# Fitting an antibody to a PqqD family protein

The target is a PqqD family protein from the Terrabacteria group, possibly one domain of a longer chain.

Target sequence: MKIKEGFLLRKMDGMGVVAPVGKASERFNGMATLNETGILLWETMQRETSRQGLIQALLAAYEVSEERAAQDVDAFLHKAREAGLVEE

The binder is an antibody Fv, made of heavy-chain (HC) and light-chain (LC) variable domains.

Starting design: VH: EVQLVESGGGLVQPGGSLRLSCAASGFTLSSYAMSWVRQAPGKGPEWVANIGRNSSDIHYVDSVKGRFTISRDNAKNSLYLQMNSLRAEDTAVYYCARIDVLISAFGYWGQGTLVTVSS VL: DIQMTQSPSSLSASVGDRVTVTCRASEFVNLFLNWYQQKPGKAPKVLIYAASNLQSGVPSRFSGSGSGTDFTLTISSLQPEDFATYYCQQGWTDAFTFGQGTKLEIK

A model of the two together, with the target as the first chain:
Amino acid sequence: MKIKEGFLLRKMDGMGVVAPVGKASERFNGMATLNETGILLWETMQRETSRQGLIQALLAAYEVSEERAAQDVDAFLHKAREAGLVEE
Amino acid sequence: EVQLVESGGGLVQPGGSLRLSCAASGFTLSSYAMSWVRQAPGKGPEWVANIGRNSSDIHYVDSVKGRFTISRDNAKNSLYLQMNSLRAEDTAVYYCARIDVLISAFGYWGQGTLVTVSS
Amino acid sequence: DIQMTQSPSSLSASVGDRVTVTCRASEFVNLFLNWYQQKPGKAPKVLIYAASNLQSGVPSRFSGSGSGTDFTLTISSLQPEDFATYYCQQGWTDAFTFGQGTKLEIK
């Protein structure tokens, strides 16, 4: 799974804003926000990856349990799928 | 009520220095990125510098790099601009502004403090 | 840096008129375009954020539109208190930039 083409991430002060560009702007007319964890997961999903790959990215970057990392990944994927941003 | 109050402006000779202060009230300064924006007489605003919540993510407009230093003291709810090697083109009203980082807008501004750089 | 060009530079209109101000960015800024109103002796005040969103407390006669490089601020029925200078500002890059302003004069 990965993020669909046509979205840019802008980062400022540890916060991210995702906005559609090109063809995506014809179907998506809003912005999404990401915290630091969301930024890392978004960037990891710029290439094909798996749920376990996302969990490992969090474990590598933060001092968190695998259980907490999995919860954060599942919450992120739920939101991204609801917004139609994920290419399975 | 959000308030931003600038101080420290005045008349200074070219090559001189000034330190501007901004006292914040009505919100927790440590929760927001902050900025200095200036406006020369008869001109539009010009962004000068940004500083992130923990004194990270600092950026300057090119014309002030190496001469100006933005800083903050979250315990005192205060923002600062140290201005060195001042030039005539730095003459402006200097505003303290709170940044909404999600939309990159300056949602709250102080009243401004006038800096005049002249012989 | 991204240059912001406002048009017109000044404008005279009557109370009740529909007024349109444009802003063009030299490069793509997506939706990161904000509009400010400034009255003499006062700091600028945000009216519209992210191209089309009305700031809380701003009258509904103000609206914004556009994306990418071309943006419009509209006042649907001009009131005496709308006499001011209007600025656009891009926030897409780390080096924020403002337009040079549009001065709106009544009459």

The site on the target includes strand residues Leu8, Arg10, Met12, Met15, Val17, Ala19, Pro20 and Thr33, loop residues Asp13, Val21 and Met31, and Glu36 on a helix. Binder residues carry HC or LC and are numbered sequentially along each chain; unprefixed residues belong to the target.

Every structure and outcome here is computed, and nothing is measured in a laboratory. Each variant is built on the best design so far, the baseline, and compared with it.

## 1. CDR-H3 and CDR-L1

Q: The starting design has no reliable pose, so its contacts are unknown. How does HC Leu102→Phe / LC Leu31→Tyr compare with it?

A: It is predicted to underperform, and both leucines stay. With two larger, aromatic side chains the pose remains uncertain, leaving no contacts to explain the result.

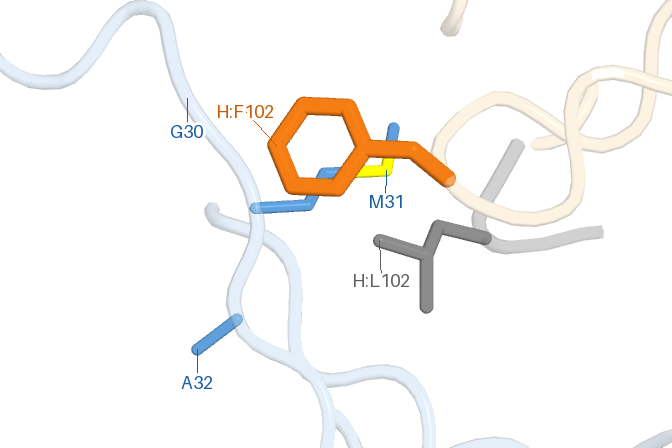
HC Leu102→Phe, with the old binder laid onto the new pose, shows the old side chain in gray, the new in orange, and target Gly30, Met31 and Ala32 in blue. These views use one predicted model apiece and draw its polar contacts as dashes; the text follows the consensus of the predictions, so the two can differ.

## 2. CDR-H3 and CDR-L1

Q: Still with no contacts to go on, would HC Leu102→Met / LC Phe32→Lys outcompete the baseline?

A: No, it is predicted to lose and is dropped. One change adds flexibility and the other trades a ring for a charge, but the placement stays unresolved and neither can be singled out.

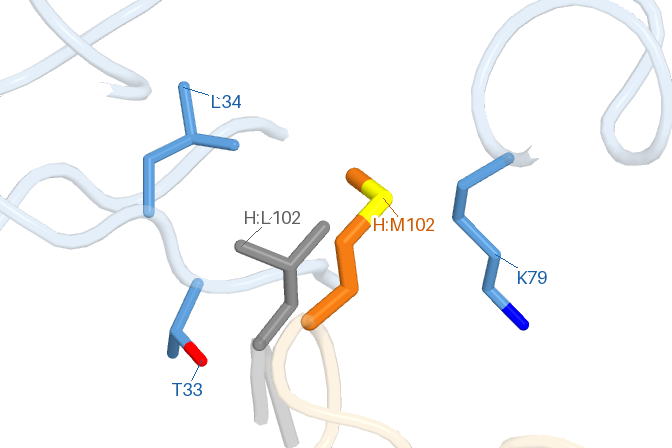
HC Leu102→Met appears near Thr33, Leu34 and Lys79, with the old binder laid onto the new pose.

## 3. CDR-L3

Q: LC Trp92 likewise has no known partners. Does LC Trp92→Leu lose predicted affinity?

A: No, it gains predicted affinity and becomes the baseline. A credible pose emerges, with LC Leu92 against Leu8 and its backbone hydrogen-bonded to Arg10. The smaller hydrophobic side chain may let the loop settle where tryptophan cannot.

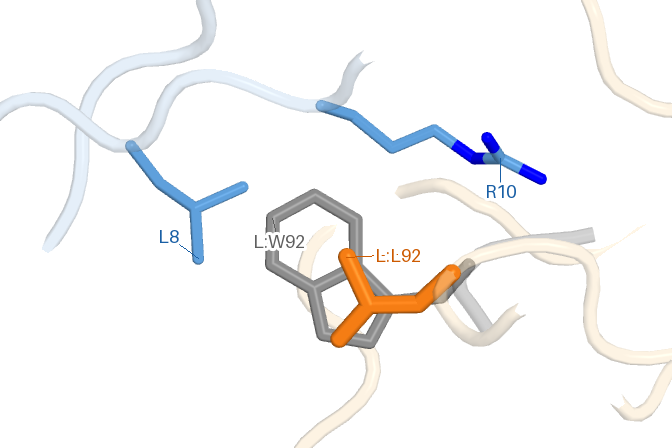
LC Trp92→Leu is shown with Leu8 and Arg10.

## 4. CDR-L1

Q: LC Phe32 rests against Arg10, Val17 and Met31. Would LC Phe32→Asn strengthen the modelled grip?

A: No, the modelled grip is far weaker, so phenylalanine stays. The binder can no longer be placed reliably, probably because a small polar amide cannot cover this largely hydrophobic patch.

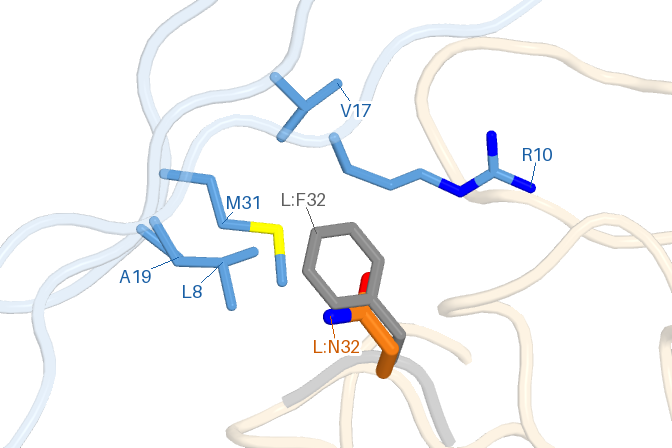
LC Phe32→Asn is laid onto the earlier pose beside Leu8, Arg10, Val17, Ala19 and Met31.

## 5. CDR-L3

Q: LC Thr93 grazes Arg10, and LC Phe96 lies against Met12. Would LC Thr93→Ser / LC Phe96→Leu compromise the predicted hold?

A: Yes, the predicted hold loosens, and neither change is kept. Neither smaller residue maintains contact with the target. Lost packing around Met12 is a plausible cause, though the two effects cannot be separated.

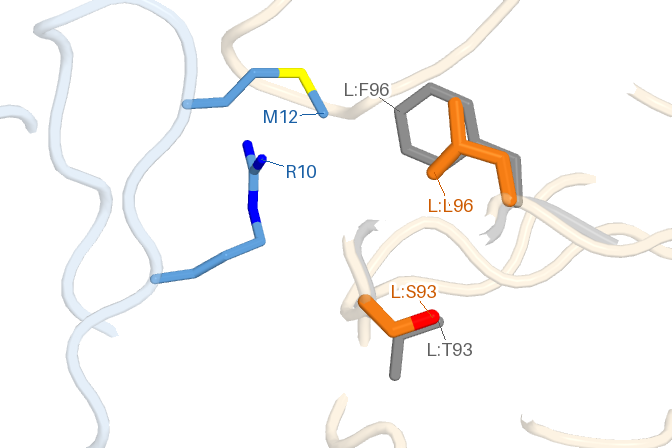
LC Thr93→Ser / LC Phe96→Leu is shown with Arg10 and Met12.

## 6. CDR-H2

Q: HC Gly52 just reaches Asp13, and HC Ile58 has no consistent partner. Would you expect HC Gly52→Phe / HC Ile58→Lys to give a stronger or weaker binder?

A: Stronger, by prediction, and both changes carry forward. HC Phe52 covers Met12 and Asp13, while HC Lys58 makes no lasting contact. HC Val101 gains packing with Asp13, whereas HC Ala33 and HC Asp57 lose their contacts with it and HC Ile99 leaves Met12. The ring may fill space that glycine leaves empty, but it is not tested alone.

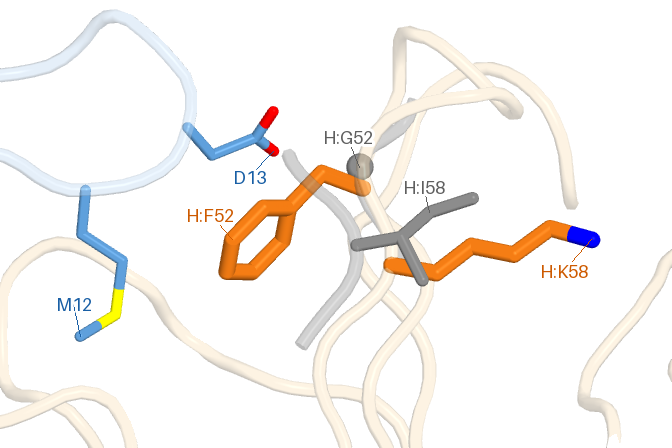
HC Gly52→Phe / HC Ile58→Lys is shown with Met12 and Asp13.

## 7. CDR-H3

Q: HC Ile103 only brushes Arg10. How does HC Ile103→Lys compare with the baseline?

A: It is predicted to outperform the baseline and replaces it. The contacts do not explain why: lysine finds no steady partner, and LC Gly91 loses a backbone hydrogen bond to Arg10. Perhaps the position faces solvent, which suits a charged side chain.

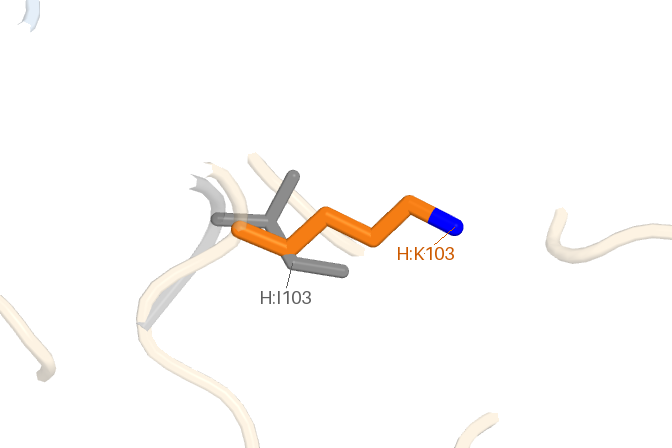
HC Ile103→Lys is shown with no target residue close enough to draw.

## 8. CDR-L3

Q: LC Gly91 lightly touches Arg10 and Met12. Would LC Gly91→Leu outcompete the baseline?

A: No, it is predicted to lose by a wide margin, so glycine stays. The backbone of LC Leu91 hydrogen-bonds to Arg10, which does not account for the loss. The loop may need glycine's flexibility or lack room for a side chain.

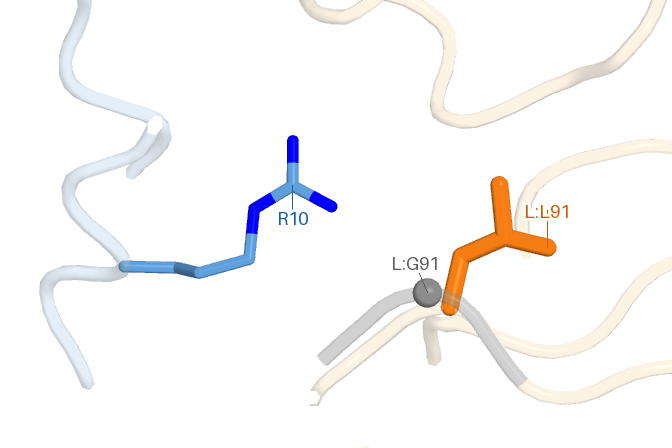
LC Gly91→Leu is shown beside Arg10.

## 9. CDR-H3

Q: HC Val101 contacts Met12, Asp13 and Met15, and its backbone hydrogen-bonds to Arg10. Does HC Val101→Trp lose predicted affinity?

A: Yes, predicted affinity falls sharply, and valine stays. Tryptophan lies against Met15, Val17 and Thr33, while HC Leu102 loses Met15 and Thr33 and LC Asn30 loses Leu8. HC Ile99 regains Met12, and the LC Gly91 and LC Leu92 backbones bond to Arg10. The bulky ring seems to displace its neighbour, at a cost these gains cannot repay.

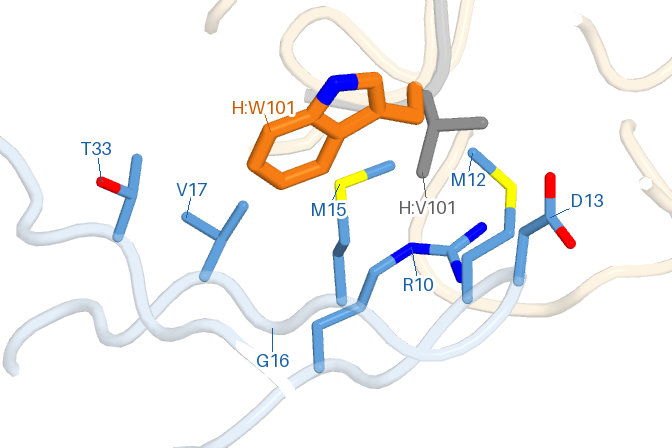
HC Val101→Trp is shown among Arg10, Met12, Asp13, Met15, Val17 and Thr33.

## 10. CDR-H3 and CDR-L1

Q: HC Ser104 hydrogen-bonds to Arg10, and LC Leu31 leans on Met31. Would HC Ser104→Leu / LC Leu31→Gln strengthen the modelled grip?

A: Yes, modelled binding strengthens, and both changes join the baseline. HC Leu104 packs against Arg10 and Met12, and LC Gln31 keeps the Met31 contact. HC Ala33 regains Asp13, HC Ile99 regains Met12, and the LC Gly91 backbone bonds to Arg10. In exchange, Arg10 loses its bond to HC Val101 and its packing with LC Leu92, and LC Asn30 leaves Leu8. Better burial of Met12 may be the reason, though neither change is isolated.

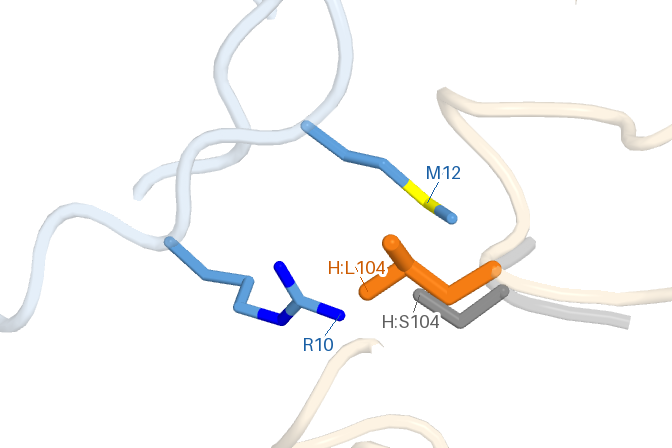
HC Ser104→Leu is shown with Arg10 and Met12.

## 11. CDR-L1

Q: LC Asn30 hydrogen-bonds to the Pro20 backbone, and LC Phe32 nestles among Leu8, Arg10, Val17, Ala19 and Met31. Would LC Asn30→Tyr / LC Phe32→Ile compromise the predicted hold?

A: Yes, the predicted hold suffers badly, and the pair is dropped. LC Tyr30 meets Leu8 and Val21, but LC Ile32 only skims Leu8 and Met31. LC Gln31 shifts from Met31 to Pro20, and HC Leu104 adds Val17. Losing the phenylalanine's packing and the hydrogen bond may both matter.

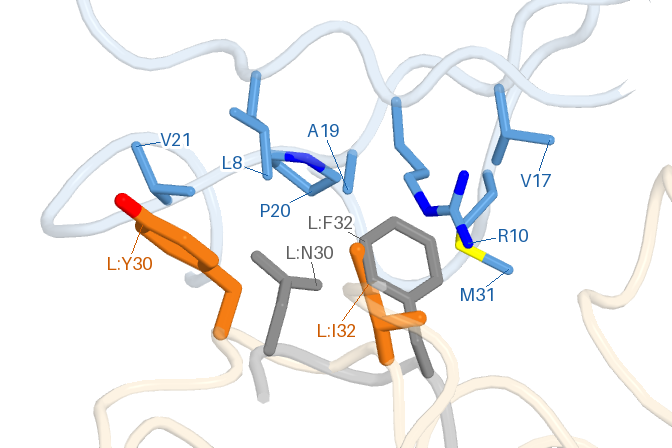
LC Asn30→Tyr / LC Phe32→Ile is shown with Leu8, Arg10, Val17, Ala19, Pro20, Val21 and Met31.

## 12. CDR-H1

Q: HC Tyr32 makes glancing contact with Asp13. Would you expect HC Tyr32→His to give a stronger or weaker binder?

A: Neither; predicted binding is comparable, and the baseline stands. Histidine touches Asp13 just as lightly, and LC Asn30 picks up Leu8. This peripheral position apparently accepts either ring.

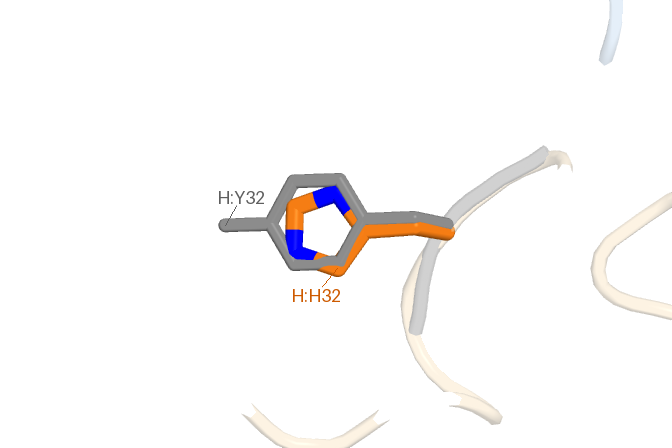
HC Tyr32→His is shown with no target residue near enough to draw.

## 13. CDR-H3

Q: HC Lys103 has no persistent contact with the target. How does HC Lys103→Ile compare with the baseline?

A: It is predicted to underperform, so lysine stays. Isoleucine also lacks a steady partner, and LC Asn30 gains Leu8, so the contacts again offer no explanation. The reversal agrees with variant 7, suggesting an indirect effect of charge or loop shape.

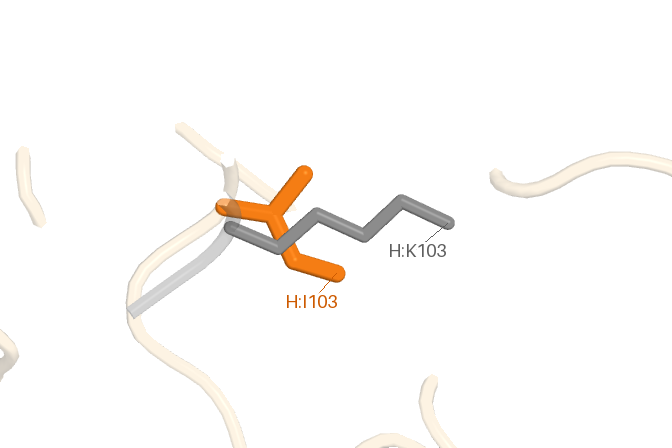
HC Lys103→Ile appears alone, with no target residue within drawing range.

## 14. CDR-H3 and CDR-L1

Q: HC Leu104 presses against Arg10 and Met12, and LC Asn30 bonds to the Pro20 backbone. Would HC Leu104→Asp / LC Asn30→Tyr outcompete the baseline?

A: No, it is predicted to lose heavily and is discarded. No dependable pose remains. Aspartate could in principle pair with Arg10, but burying a charge beside Met12 may be costly, and the tyrosine may share the blame.

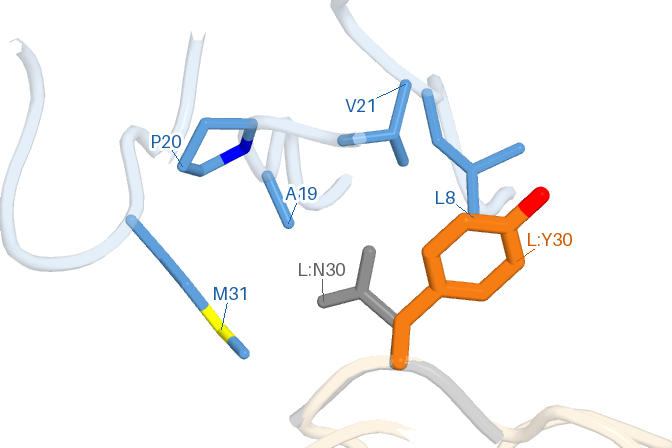
LC Asn30→Tyr is laid onto the earlier pose near Leu8, Ala19, Pro20, Val21 and Met31.

## 15. CDR-L1

Q: LC Gln31 sits against Met31. Does LC Gln31→Lys lose predicted affinity?

A: No, predicted affinity is about the same, and the baseline keeps glutamine. Lysine only grazes Met31, which suggests that close packing from this position contributes little.

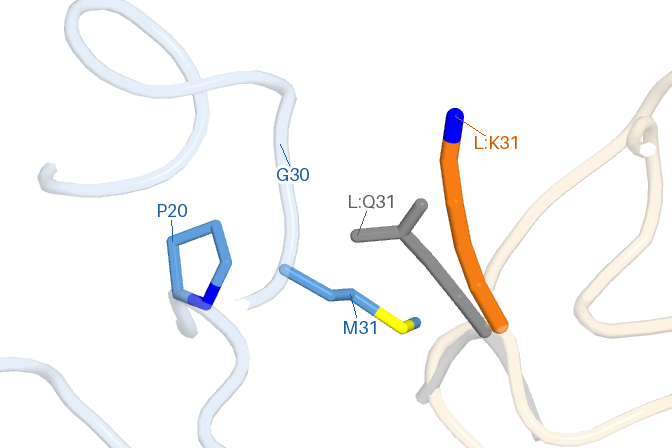
LC Gln31→Lys is shown with Pro20, Gly30 and Met31.

## 16. CDR-H3

Q: HC Leu102 covers Met15 and Thr33. Would HC Leu102→Asn strengthen the modelled grip?

A: No, the modelled grip weakens, and leucine stays. Asparagine keeps Thr33 but loses Met15, while HC Leu104 adds Val17 and LC Gln31 adds Ala19. Although similar in size to leucine, the polar amide is probably a poorer partner for methionine.

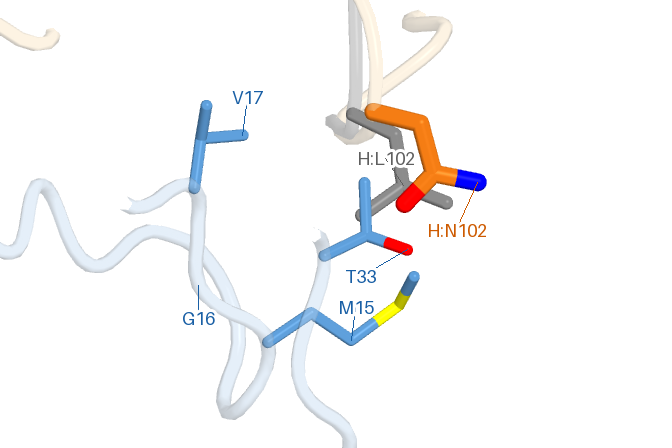
HC Leu102→Asn is shown with Met15, Gly16, Val17 and Thr33.

## 17. CDR-L1

Q: LC Phe32 contacts Leu8, Arg10, Val17, Ala19 and Met31. Would LC Phe32→Tyr compromise the predicted hold?

A: Yes, the predicted hold is far weaker, and phenylalanine stays. The pose becomes uncertain with just one added hydroxyl. That group may have no room here, or be buried without a hydrogen-bond partner.

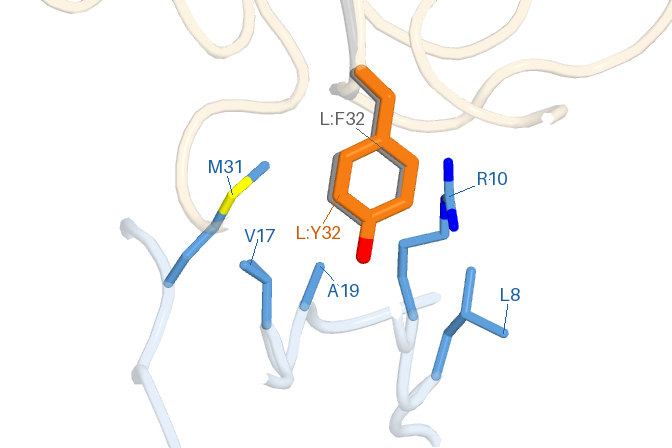
LC Phe32→Tyr is laid onto the earlier pose among Leu8, Arg10, Val17, Ala19 and Met31.

## 18. CDR-L1

Q: LC Asn30 hydrogen-bonds to the Pro20 backbone. Would you expect LC Asn30→Met to give a stronger or weaker binder?

A: Weaker, by prediction, so asparagine stays. Methionine reaches Leu8 and Val21, as tyrosine does in variant 11, but gives up the hydrogen bond. The added packing seems worth less than that polar contact.

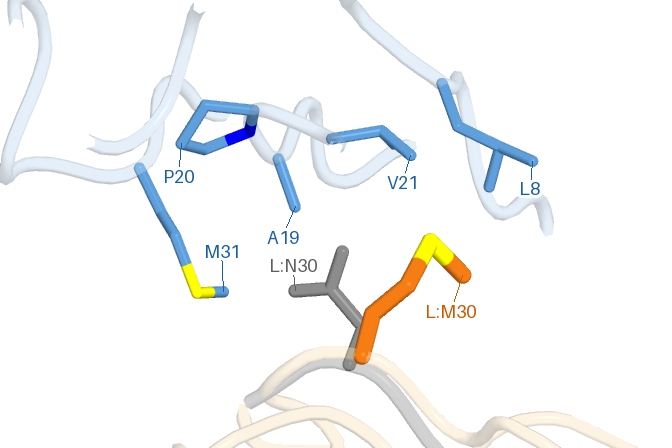
LC Asn30→Met is shown with Leu8, Ala19, Pro20, Val21 and Met31.

## The resulting design

The best design overall is variant 10, predicted to bind far better than the start and in a confident pose. It carries HC Gly52→Phe / HC Ile58→Lys / HC Ile103→Lys / HC Ser104→Leu / LC Leu31→Gln / LC Trp92→Leu.

Final design: VH: EVQLVESGGGLVQPGGSLRLSCAASGFTLSSYAMSWVRQAPGKGPEWVANIFRNSSDKHYVDSVKGRFTISRDNAKNSLYLQMNSLRAEDTAVYYCARIDVLKLAFGYWGQGTLVTVSS VL: DIQMTQSPSSLSASVGDRVTVTCRASEFVNQFLNWYQQKPGKAPKVLIYAASNLQSGVPSRFSGSGSGTDFTLTISSLQPEDFATYYCQQGLTDAFTFGQGTKLEIK

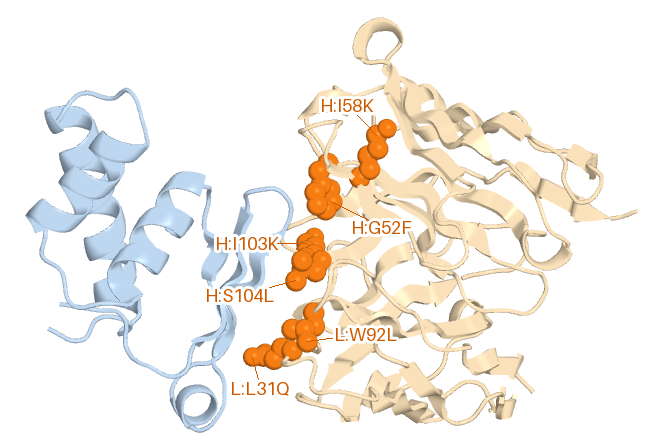
The whole final complex shows the target in pale blue, the binder in pale orange, and side chains that differ from the start as orange spheres.

## What this target wants from a binder

The predictions favor closely fitted hydrophobic side chains over the target's strands. LC Phe32 covers Leu8, Val17, Ala19 and Met31, and every variant that replaces it fares worse. Met12 is surrounded by HC Phe52, HC Ile99, HC Val101, HC Leu104 and LC Phe96, while HC Leu102 covers Met15 and Thr33.

Polar contacts complete the modelled interface. Arg10 bonds to the backbones of LC Gly91, LC Leu92 and LC Thr93 and forms a salt bridge with LC Asp94. HC Arg53 pairs with Asp13 and Glu36, though no variant tests either of these charged binder residues. The predictions also favor asparagine at LC 30 for the Pro20 backbone and, for reasons the contacts do not show, lysine over isoleucine at HC 103. HC 32 tolerates histidine, and LC 31 tolerates lysine.

The predictions argue against extra bulk at LC 91 and HC 101, tryptophan at LC 92, and polar replacements for LC Phe32 or HC Leu102. Added contacts alone do not ensure a predicted gain, especially when they cost an existing hydrogen bond or a neighbour's packing.